Shaping an antibody against a rosid Arf-GAP domain

An aspartate sits on a loop of our target, offering both its charged side chain and its backbone for hydrogen bonds. Nearby lie a short helix with exposed isoleucine and leucine side chains and the loop that follows it. The target is an Arf-GAP domain-containing protein from rosids, and the binder is an antibody Fv.

Here is the target: MNEKASVTKELNARHRKIIEGLLKLPENRECADCKAKGPRWASVNLGIFICMQCSGIHRSLGVHISKVRSATLDTWLPEQVAFIQCKLFVRS

Here is the starting design: VH: QVELVQSGAEVKKPGESLKISCKGSGYTSTSSIFGWVRQAPGKGLEWMGIIYPRYGIIRYSPSFQGQVTISADKSISTAYLQWSSLKASDTAMYYCARWGFSPSEGRKVYWGQGTLVTVSS VL: DIALTQPASVSGSPGQSITISCTGTSSDDVDFDLVSWYQQHPGKAPKLMIYEATKRPSGVSNRFSGSKSGNTASLTISGLQAEDEADYYCSSFDDSVDTHVFGGGTKLTVL

Modelled complex:
Amino acid sequence: MNEKASVTKELNARHRKIIEGLLKLPENRECADCKAKGPRWASVNLGIFICMQCSGIHRSLGVHISKVRSATLDTWLPEQVAFIQCKLFVRS
Amino acid sequence: QVELVQSGAEVKKPGESLKISCKGSGYTSTSSIFGWVRQAPGKGLEWMGIIYPRYGIIRYSPSFQGQVTISADKSISTAYLQWSSLKASDTAMYYCARWGFSPSEGRKVYWGQGTLVTVSS
Amino acid sequence: DIALTQPASVSGSPGQSITISCTGTSSDDVDFDLVSWYQQHPGKAPKLMIYEATKRPSGVSNRFSGSKSGNTASLTISGLQAEDEADYYCSSFDDSVDTHVFGGGTKLTVL
């Protein structure tokens, strides 16, 4: 069971630094679905960064298909950060 | 001009197999999400399931899990709905839907014209 | 039992405003910020009229508006016209059954 309440302020700050670093990678300059520049949203279970427009589509599909988080405003669970780091590291 | 063109109407007997299609055109995105919707005669709309071919994700509504197969062929932008053994209760209009990923136009959902499937003995 | 409940029918005269409701009937596992509304004329495919409760896709008349409050979403049609006569469906993801659902549909008659 994962709860956002278990993410401390200090851990969240560390997660934000990690996510900011991931957003700077060349492969994350464009939305994974539509190629719009500068994505600031993510599907944390698919391990991709997406633009605001595509994030709306993903949310409408339901969480068992795509779990959407803001890359800059939302609190991510530790396993979500670890998953996206691992996926991007393996592909590089 | 995005279009979804579904395969033609079908008249079948119980126990026969069937595969119907939904071909998308008029877009350049490599990413699409397709859904299938059933509408029995005189009844409302029912989601059957969706497919996100880029990620190999297929999700069925519970009442359709194990009853149909949803698939896609990305190379020709086509989604499919398939029965191994039709029942009379499968008589319905079947619509496909596509969520397009367009950065310039806000969210859009495109619909096929429908495929009427009639199953009678 | 349908997770999203709509009235079976509504009617109005040309020029009036009408509202169609879409209400959750159990556990509140539907996020009413994500409700969509579809219009369907007889023999035609559905058309998206509202998404994310209040947003209109391009090409949809501003006579159509959406709102939500608590466990209810609403579609309002102002300046009712004969061509608005159709069936209307709300739709959303329902966490309690882990699938997308439609409401039962509402037949709008323009008198």

Every structure and outcome here reflects a computer model's view of the interface, not a laboratory result. H: and L: mark the antibody's heavy and light chains, and unprefixed residues are the target's. Numbering runs sequentially along each chain.

We begin by swapping H:Ile57 to Asp, in CDR-H2. All told, this variant is predicted to bind more weakly than the start. The isoleucine rests against the target's Ile65, whereas the aspartate variant cannot be placed reliably. A charged carboxylate is presumably a poor partner for that hydrocarbon side chain.

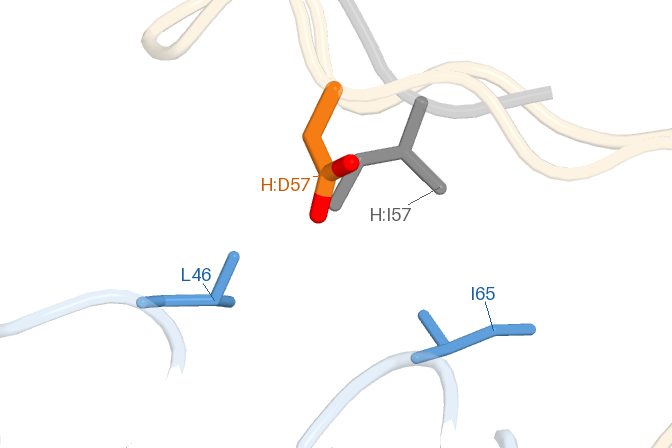
H:Ile57 to Asp near Leu46 and Ile65, with the old side chain gray, the new one orange and target residues blue. Only one of the repeated predictions is pictured each time, with dashes for its possible hydrogen bonds; the text counts only contacts that most of the models share.

Next comes H:Phe101 to Asn, in CDR-H3, and predicted binding deteriorates. The phenylalanine ring spans the site, touching Asp33 and Cys34 on the loop and Cys54, Ile57 and His58 on the helix. The variant has no dependable structure, but a small polar amide seems unlikely to cover that surface.

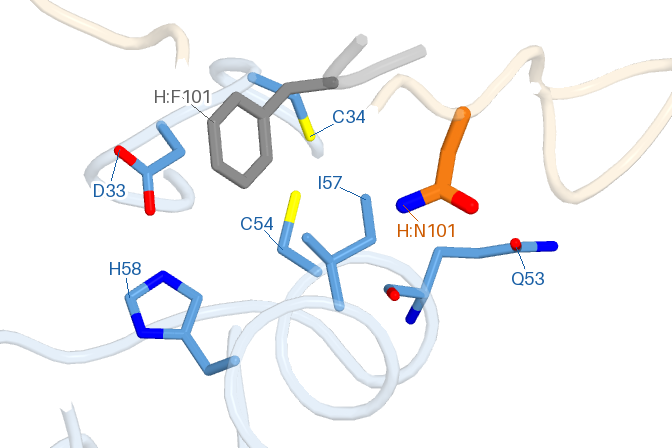
H:Phe101 to Asn, overlaid on the earlier pose, among Asp33, Cys34, Cys54, Ile57 and His58.

For the variant pairing H:Ser29 to Lys with H:Phe101 to Leu, binding is expected to weaken. The serine, in CDR-H1, hydrogen-bonds to the backbone of Asp33, and leucine, though hydrophobic, lacks the broad face of the ring it replaces. The new contacts are uncertain, and we cannot divide the blame between the swaps.

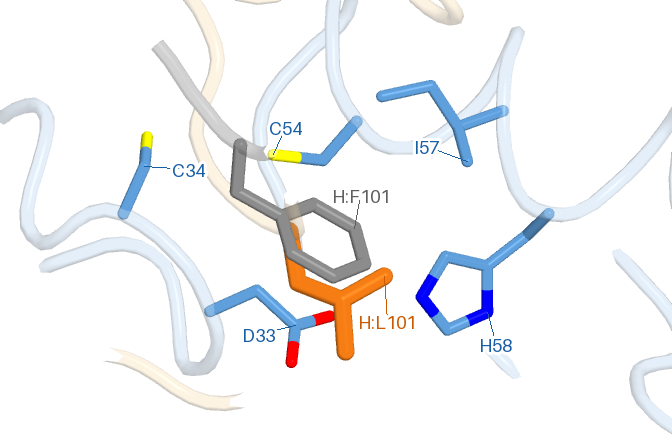
H:Phe101 to Leu, overlaid on the earlier pose, beside Asp33, Ile57 and His58.

After H:Phe101 to Arg, the binder shows a loss in computed affinity. Arginine has length and a flat tip, yet no trustworthy arrangement emerges to replace the ring's contacts. The surface around Cys54 and Ile57 appears to prefer a rigid, uncharged partner.

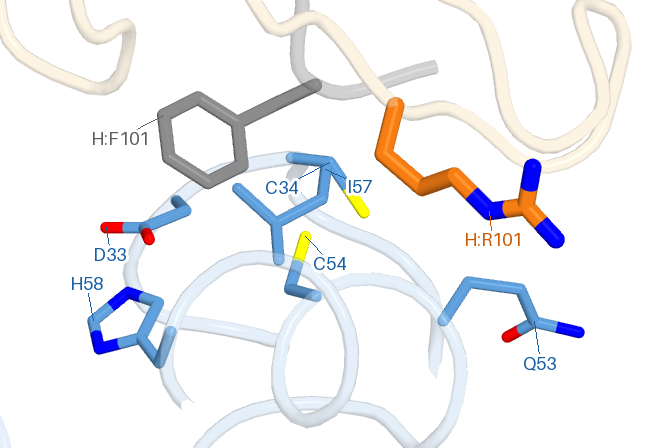
H:Phe101 to Arg, shown with Asp33, Cys34, Gln53, Cys54, Ile57 and His58.

The binder bearing H:Ser31 to Lys, in CDR-H1, is predicted to stick less well than the start. Serine nestles against Asp33 and hydrogen-bonds to it. Lysine offers a complementary charge, but its placement is unresolved, and it may simply be too long for so close an approach.

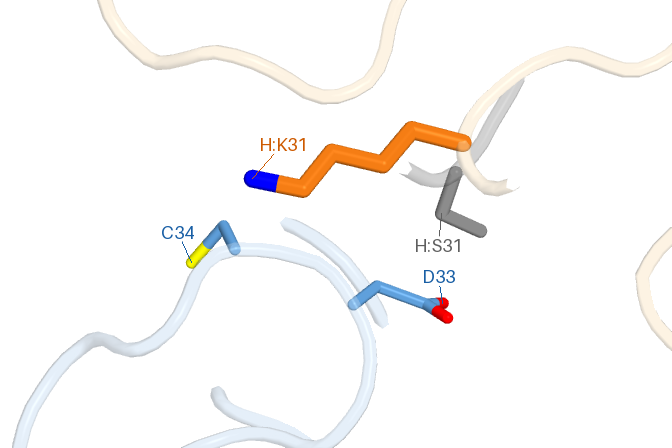
H:Ser31 to Lys beside Asp33 and Cys34.

Now take H:Gly100 to Trp, in CDR-H3. All told, the modelled variant binds more weakly. Glycine only grazes the target's Ile57, and we have no firm picture of the tryptophan. There may be no room for it, or the loop may need glycine's flexibility.

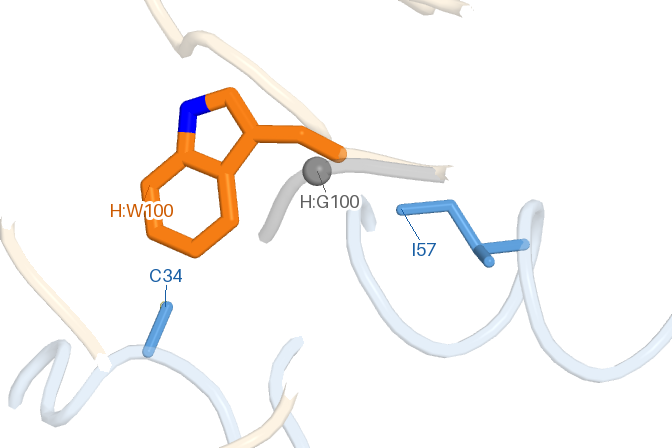
H:Gly100 to Trp near the target's Cys34 and Ile57.

This round combines H:Ser29 to Thr with L:His100 to Asp, and computed binding deteriorates. The serine bonds to the backbone of Asp33, while the histidine, in CDR-L3, bonds to the backbone of Ser60 and leans on Leu61. Aspartate plausibly suits that leucine poorly, but the variant's geometry is unclear and either swap could be responsible. The start remains the best design so far.

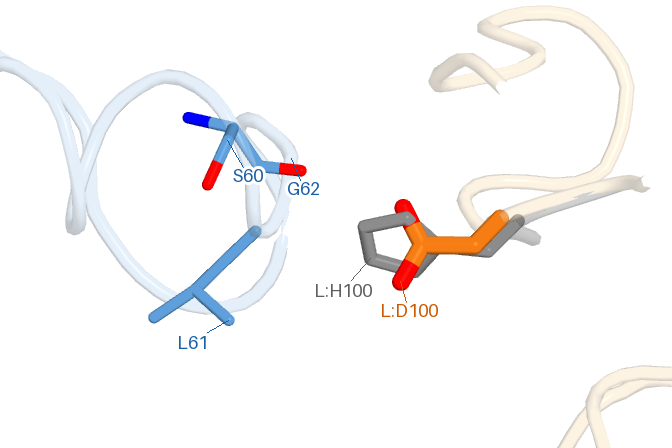
L:His100 to Asp, overlaid on the earlier pose, with Ser60, Leu61 and Gly62.

For the L:Phe93 to Pro variant, predicted binding improves greatly. In CDR-L3, phenylalanine lies against Gly62 and His64. Proline keeps only the Gly62 contact, while nearby L:Asp95 now reaches Val63. Perhaps removing bulk and restricting the backbone lets this antibody loop settle against the target's loop. We carry the proline forward.

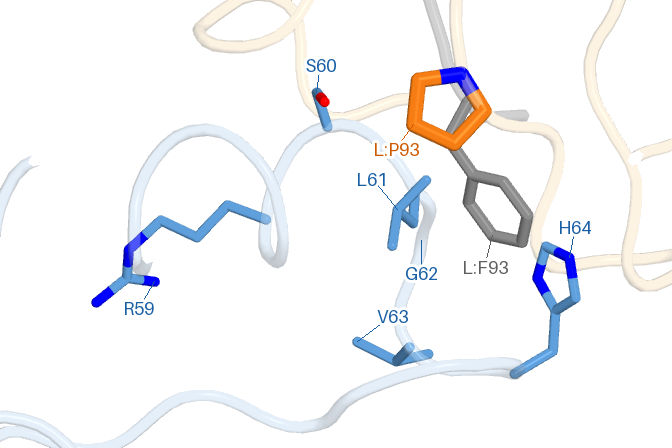
L:Phe93 to Pro facing the target stretch from Arg59 to His64.

After H:Arg54 to Ser together with H:Phe101 to Gly, expected affinity falls far below that of the best design so far. The arginine, in CDR-H2, bonds to the backbone of Ala32, although it sits near the similarly charged Lys35. Glycine leaves no side chain to cover Ile57 and His58 on the helix. The variant cannot be positioned with confidence, and while losing the ring fits earlier rounds, both swaps may contribute.

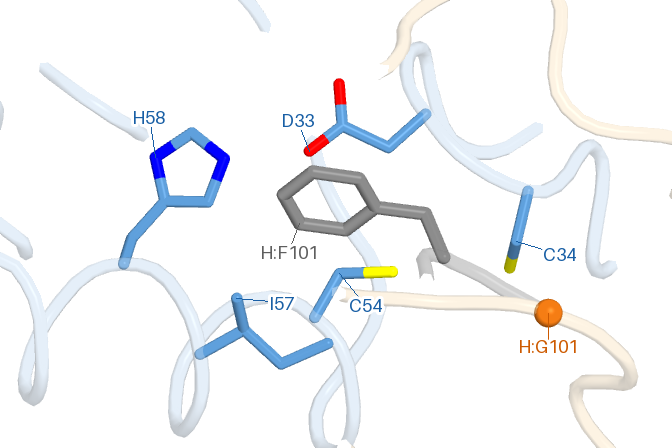
H:Phe101 to Gly amid Asp33, Cys34, Cys54, Ile57 and His58.

The binder bearing H:Ile33 to Trp and L:Leu34 to Asp, in each chain's first CDR, is predicted to stick far worse. Where isoleucine touches Leu61, tryptophan also reaches Leu46, Ile65 and His58, hydrogen-bonding to the histidine. The aspartate keeps leucine's contact with Arg59 and adds Ser60. But H:Tyr52 loses its hold on His58, and H:Ser31 loses its bond to Asp33. The added contacts seem to displace more valuable ones.

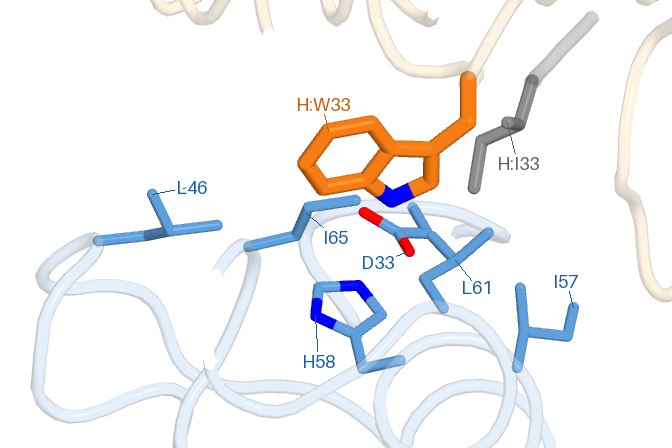
H:Ile33 to Trp among Asp33, Leu46, His58, Leu61 and Ile65.

Back in CDR-L3, we swap L:Asp95 to Leu. All told, this variant is computed to bind more weakly. Both side chains touch Val63, but elsewhere H:Arg59 loses contact with His64. That small shift may matter, though the contacts do not fully explain the result.

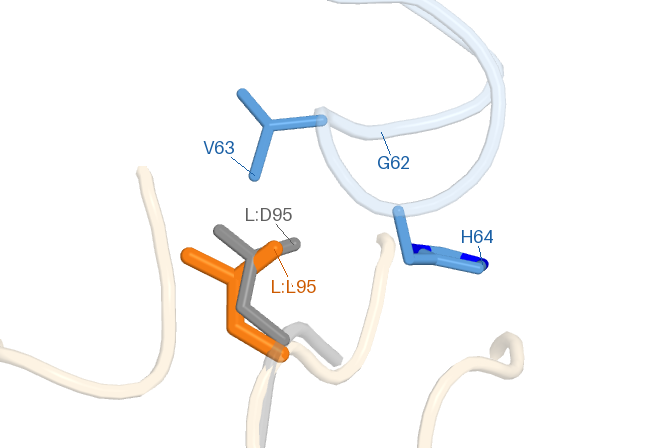
L:Asp95 to Leu alongside Gly62, Val63 and His64.

Next is H:Ile33 to Tyr with L:Leu34 to Gly, and relative to the best design so far, modelled binding deteriorates sharply. The original residues rest on Leu61 and Arg59 respectively, and their replacements have no reliable placement. An aromatic at H:33 again accompanies a large loss, possibly through crowding, but again it has company.

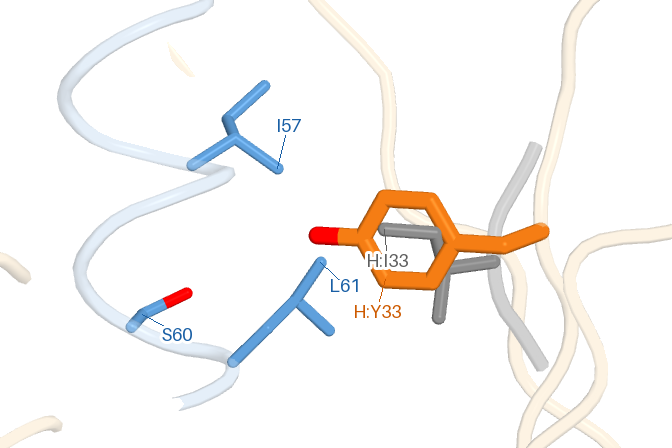
H:Ile33 to Tyr near the target's Ile57, Ser60 and Leu61.

For L:Leu34 to Gly alone, binding is expected to weaken. Leucine lies against Arg59, whereas glycine merely brushes Arg59 and Ser60, and H:Ile57 also slips off Ile65. The leucine may help brace the antibody against the helix. This loss is smaller than the previous round's, suggesting that the tyrosine there does harm of its own.

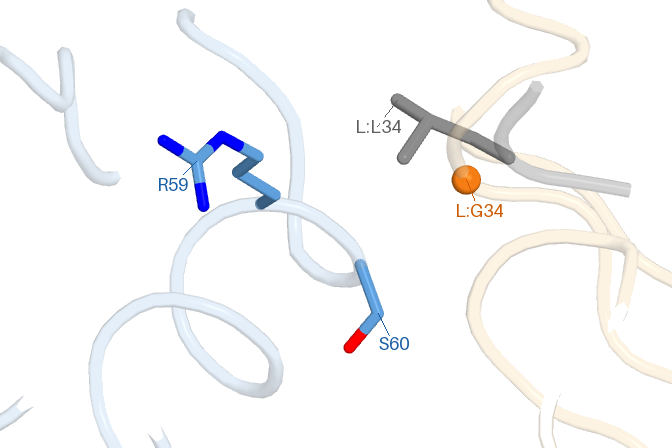
L:Leu34 to Gly opposite Arg59 and Ser60.

After H:Tyr52 to Leu, in CDR-H2, predicted affinity is about level with the best design so far. Tyrosine hydrogen-bonds to Asp33 and His58 and presses against the latter, while leucine touches Ile65 instead. H:Tyr55 takes up a bond to Asp33 and L:Asp95 meets His64, but H:Ile57 leaves Ile65 and L:His100 loses a bond to the backbone of Leu61. Gains and losses apparently cancel, and the swap is not kept.

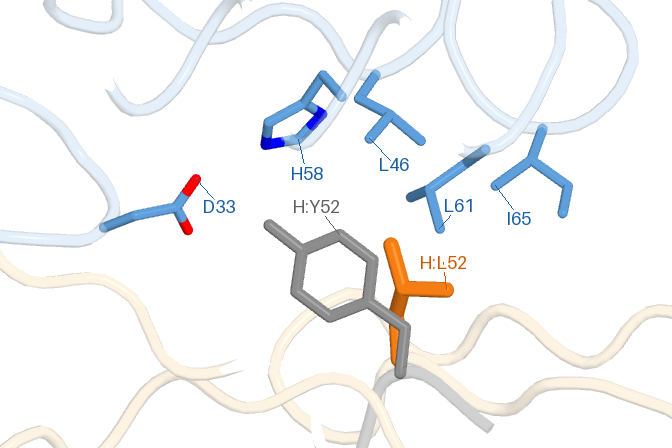
H:Tyr52 to Leu with Asp33, His58, Leu61 and Ile65.

The binder bearing H:Ser31 to Gly sticks less well in the prediction. Glycine has no hydroxyl to offer Asp33 and scarcely reaches it, and a new salt bridge from H:Arg54 to Asp33 does not appear to compensate. Taken with the lysine result, this suggests a need for a small hydrogen-bond donor.

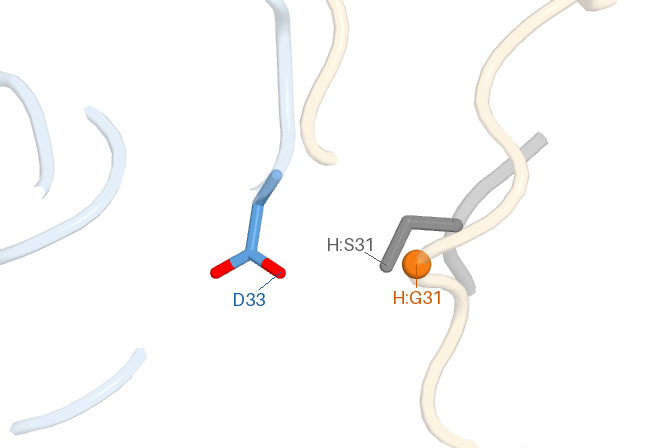
H:Ser31 to Gly next to Asp33.

Now we pair H:Tyr52 to Phe with H:Arg54 to Lys. All told, this variant is predicted to bind more strongly. Phenylalanine gives up tyrosine's hydrogen bonds but stays on His58 and adds Leu61, while H:Tyr55 bonds to Asp33. Lysine, like arginine, bonds to the backbone of Ala32 and remains near Lys35. L:His100 loses its bond to the Leu61 backbone. Better nonpolar packing may explain the gain, but neither swap is tested alone. Both go forward.

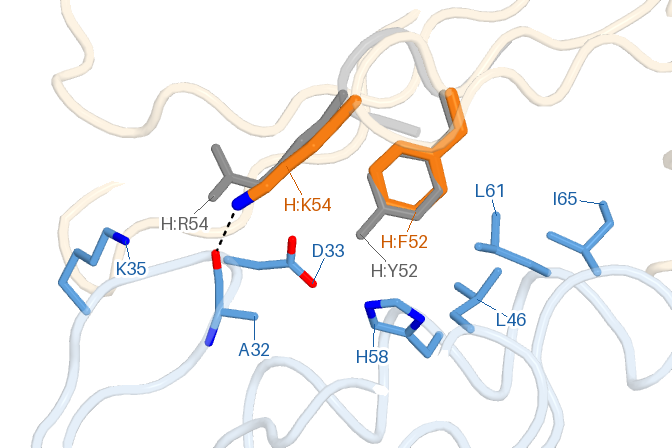
H:Tyr52 to Phe and H:Arg54 to Lys, with Ala32, Asp33, Lys35, His58 and Leu61.

We turn to H:Trp99 to Ile, in CDR-H3, and computed binding improves on the best design so far. Either residue touches the target's Ile57, but with the smaller one H:Arg107 also closes onto it, while L:Asp95 loses touch with Gly62. A compact side chain may let CDR-H3 fit the helix more snugly. We keep this swap.

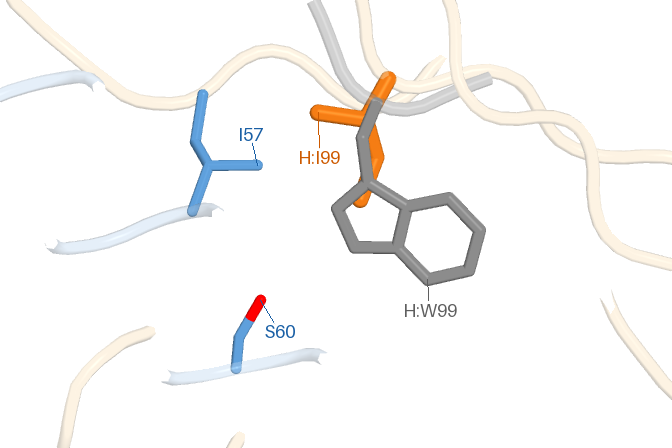
H:Trp99 to Ile beside the target's Ile57 and Ser60.

For the H:Phe101 to Tyr variant, predicted binding deteriorates. The only addition is a hydroxyl, yet the ring trades Asp33, Cys34, Cys54, Ile57 and His58 for Gln53. H:Ser31 also shifts its bond from the side chain of Asp33 to the backbone. The phenylalanine's niche seems unable to accommodate a polar tip, and the swap is dropped.

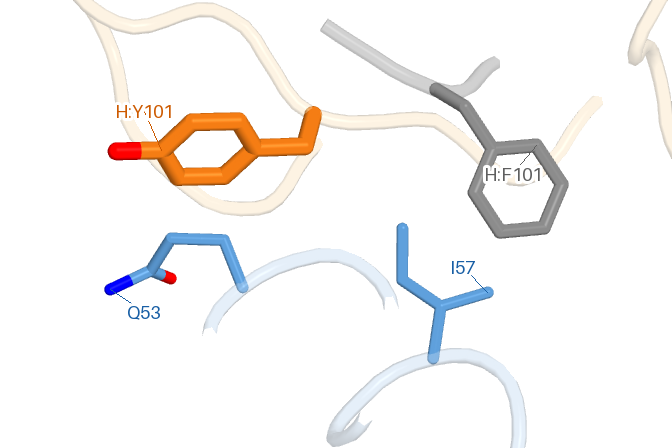
H:Phe101 to Tyr near Gln53 and Ile57, with the old binder overlaid on the new pose.

The best design overall therefore carries L:Phe93 to Pro, H:Tyr52 to Phe, H:Arg54 to Lys and H:Trp99 to Ile, and is predicted to bind far better than the start.

Here is its sequence: VH: QVELVQSGAEVKKPGESLKISCKGSGYTSTSSIFGWVRQAPGKGLEWMGIIFPKYGIIRYSPSFQGQVTISADKSISTAYLQWSSLKASDTAMYYCARIGFSPSEGRKVYWGQGTLVTVSS VL: DIALTQPASVSGSPGQSITISCTGTSSDDVDFDLVSWYQQHPGKAPKLMIYEATKRPSGVSNRFSGSKSGNTASLTISGLQAEDEADYYCSSPDDSVDTHVFGGGTKLTVL

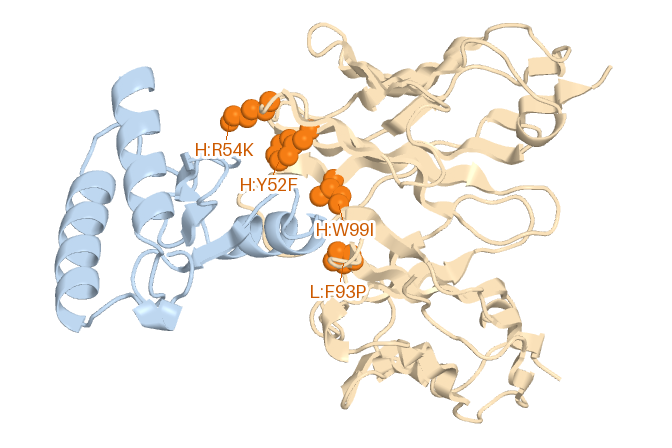
The whole final complex, with the target pale blue, the binder pale orange and side chains that differ from the start as orange spheres.

So what does this target want? The predictions favor phenylalanine at H:101, bridging the Asp33 loop and the helix. Around Asp33 they favor polar partners: a small serine at H:31, the hydroxyl of H:Tyr55, and H:Lys54, which forms a salt bridge with it in the final model. Along the helix and out to Ile65, they favor well-fitted hydrophobic side chains, namely isoleucines at H:33, H:57 and H:99, phenylalanine at H:52 and leucine at L:34. Facing Ser60 through His64, they favor proline at L:93, with L:Asp95 and L:His100 retained.

The predictions argue against replacing H:Phe101, even with tyrosine, against putting an acid opposite Ile65, and against stripping the side chains from H:31 or L:34. They also discourage large aromatics at H:100 and probably H:33, where extra bulk seems to cost more than it brings.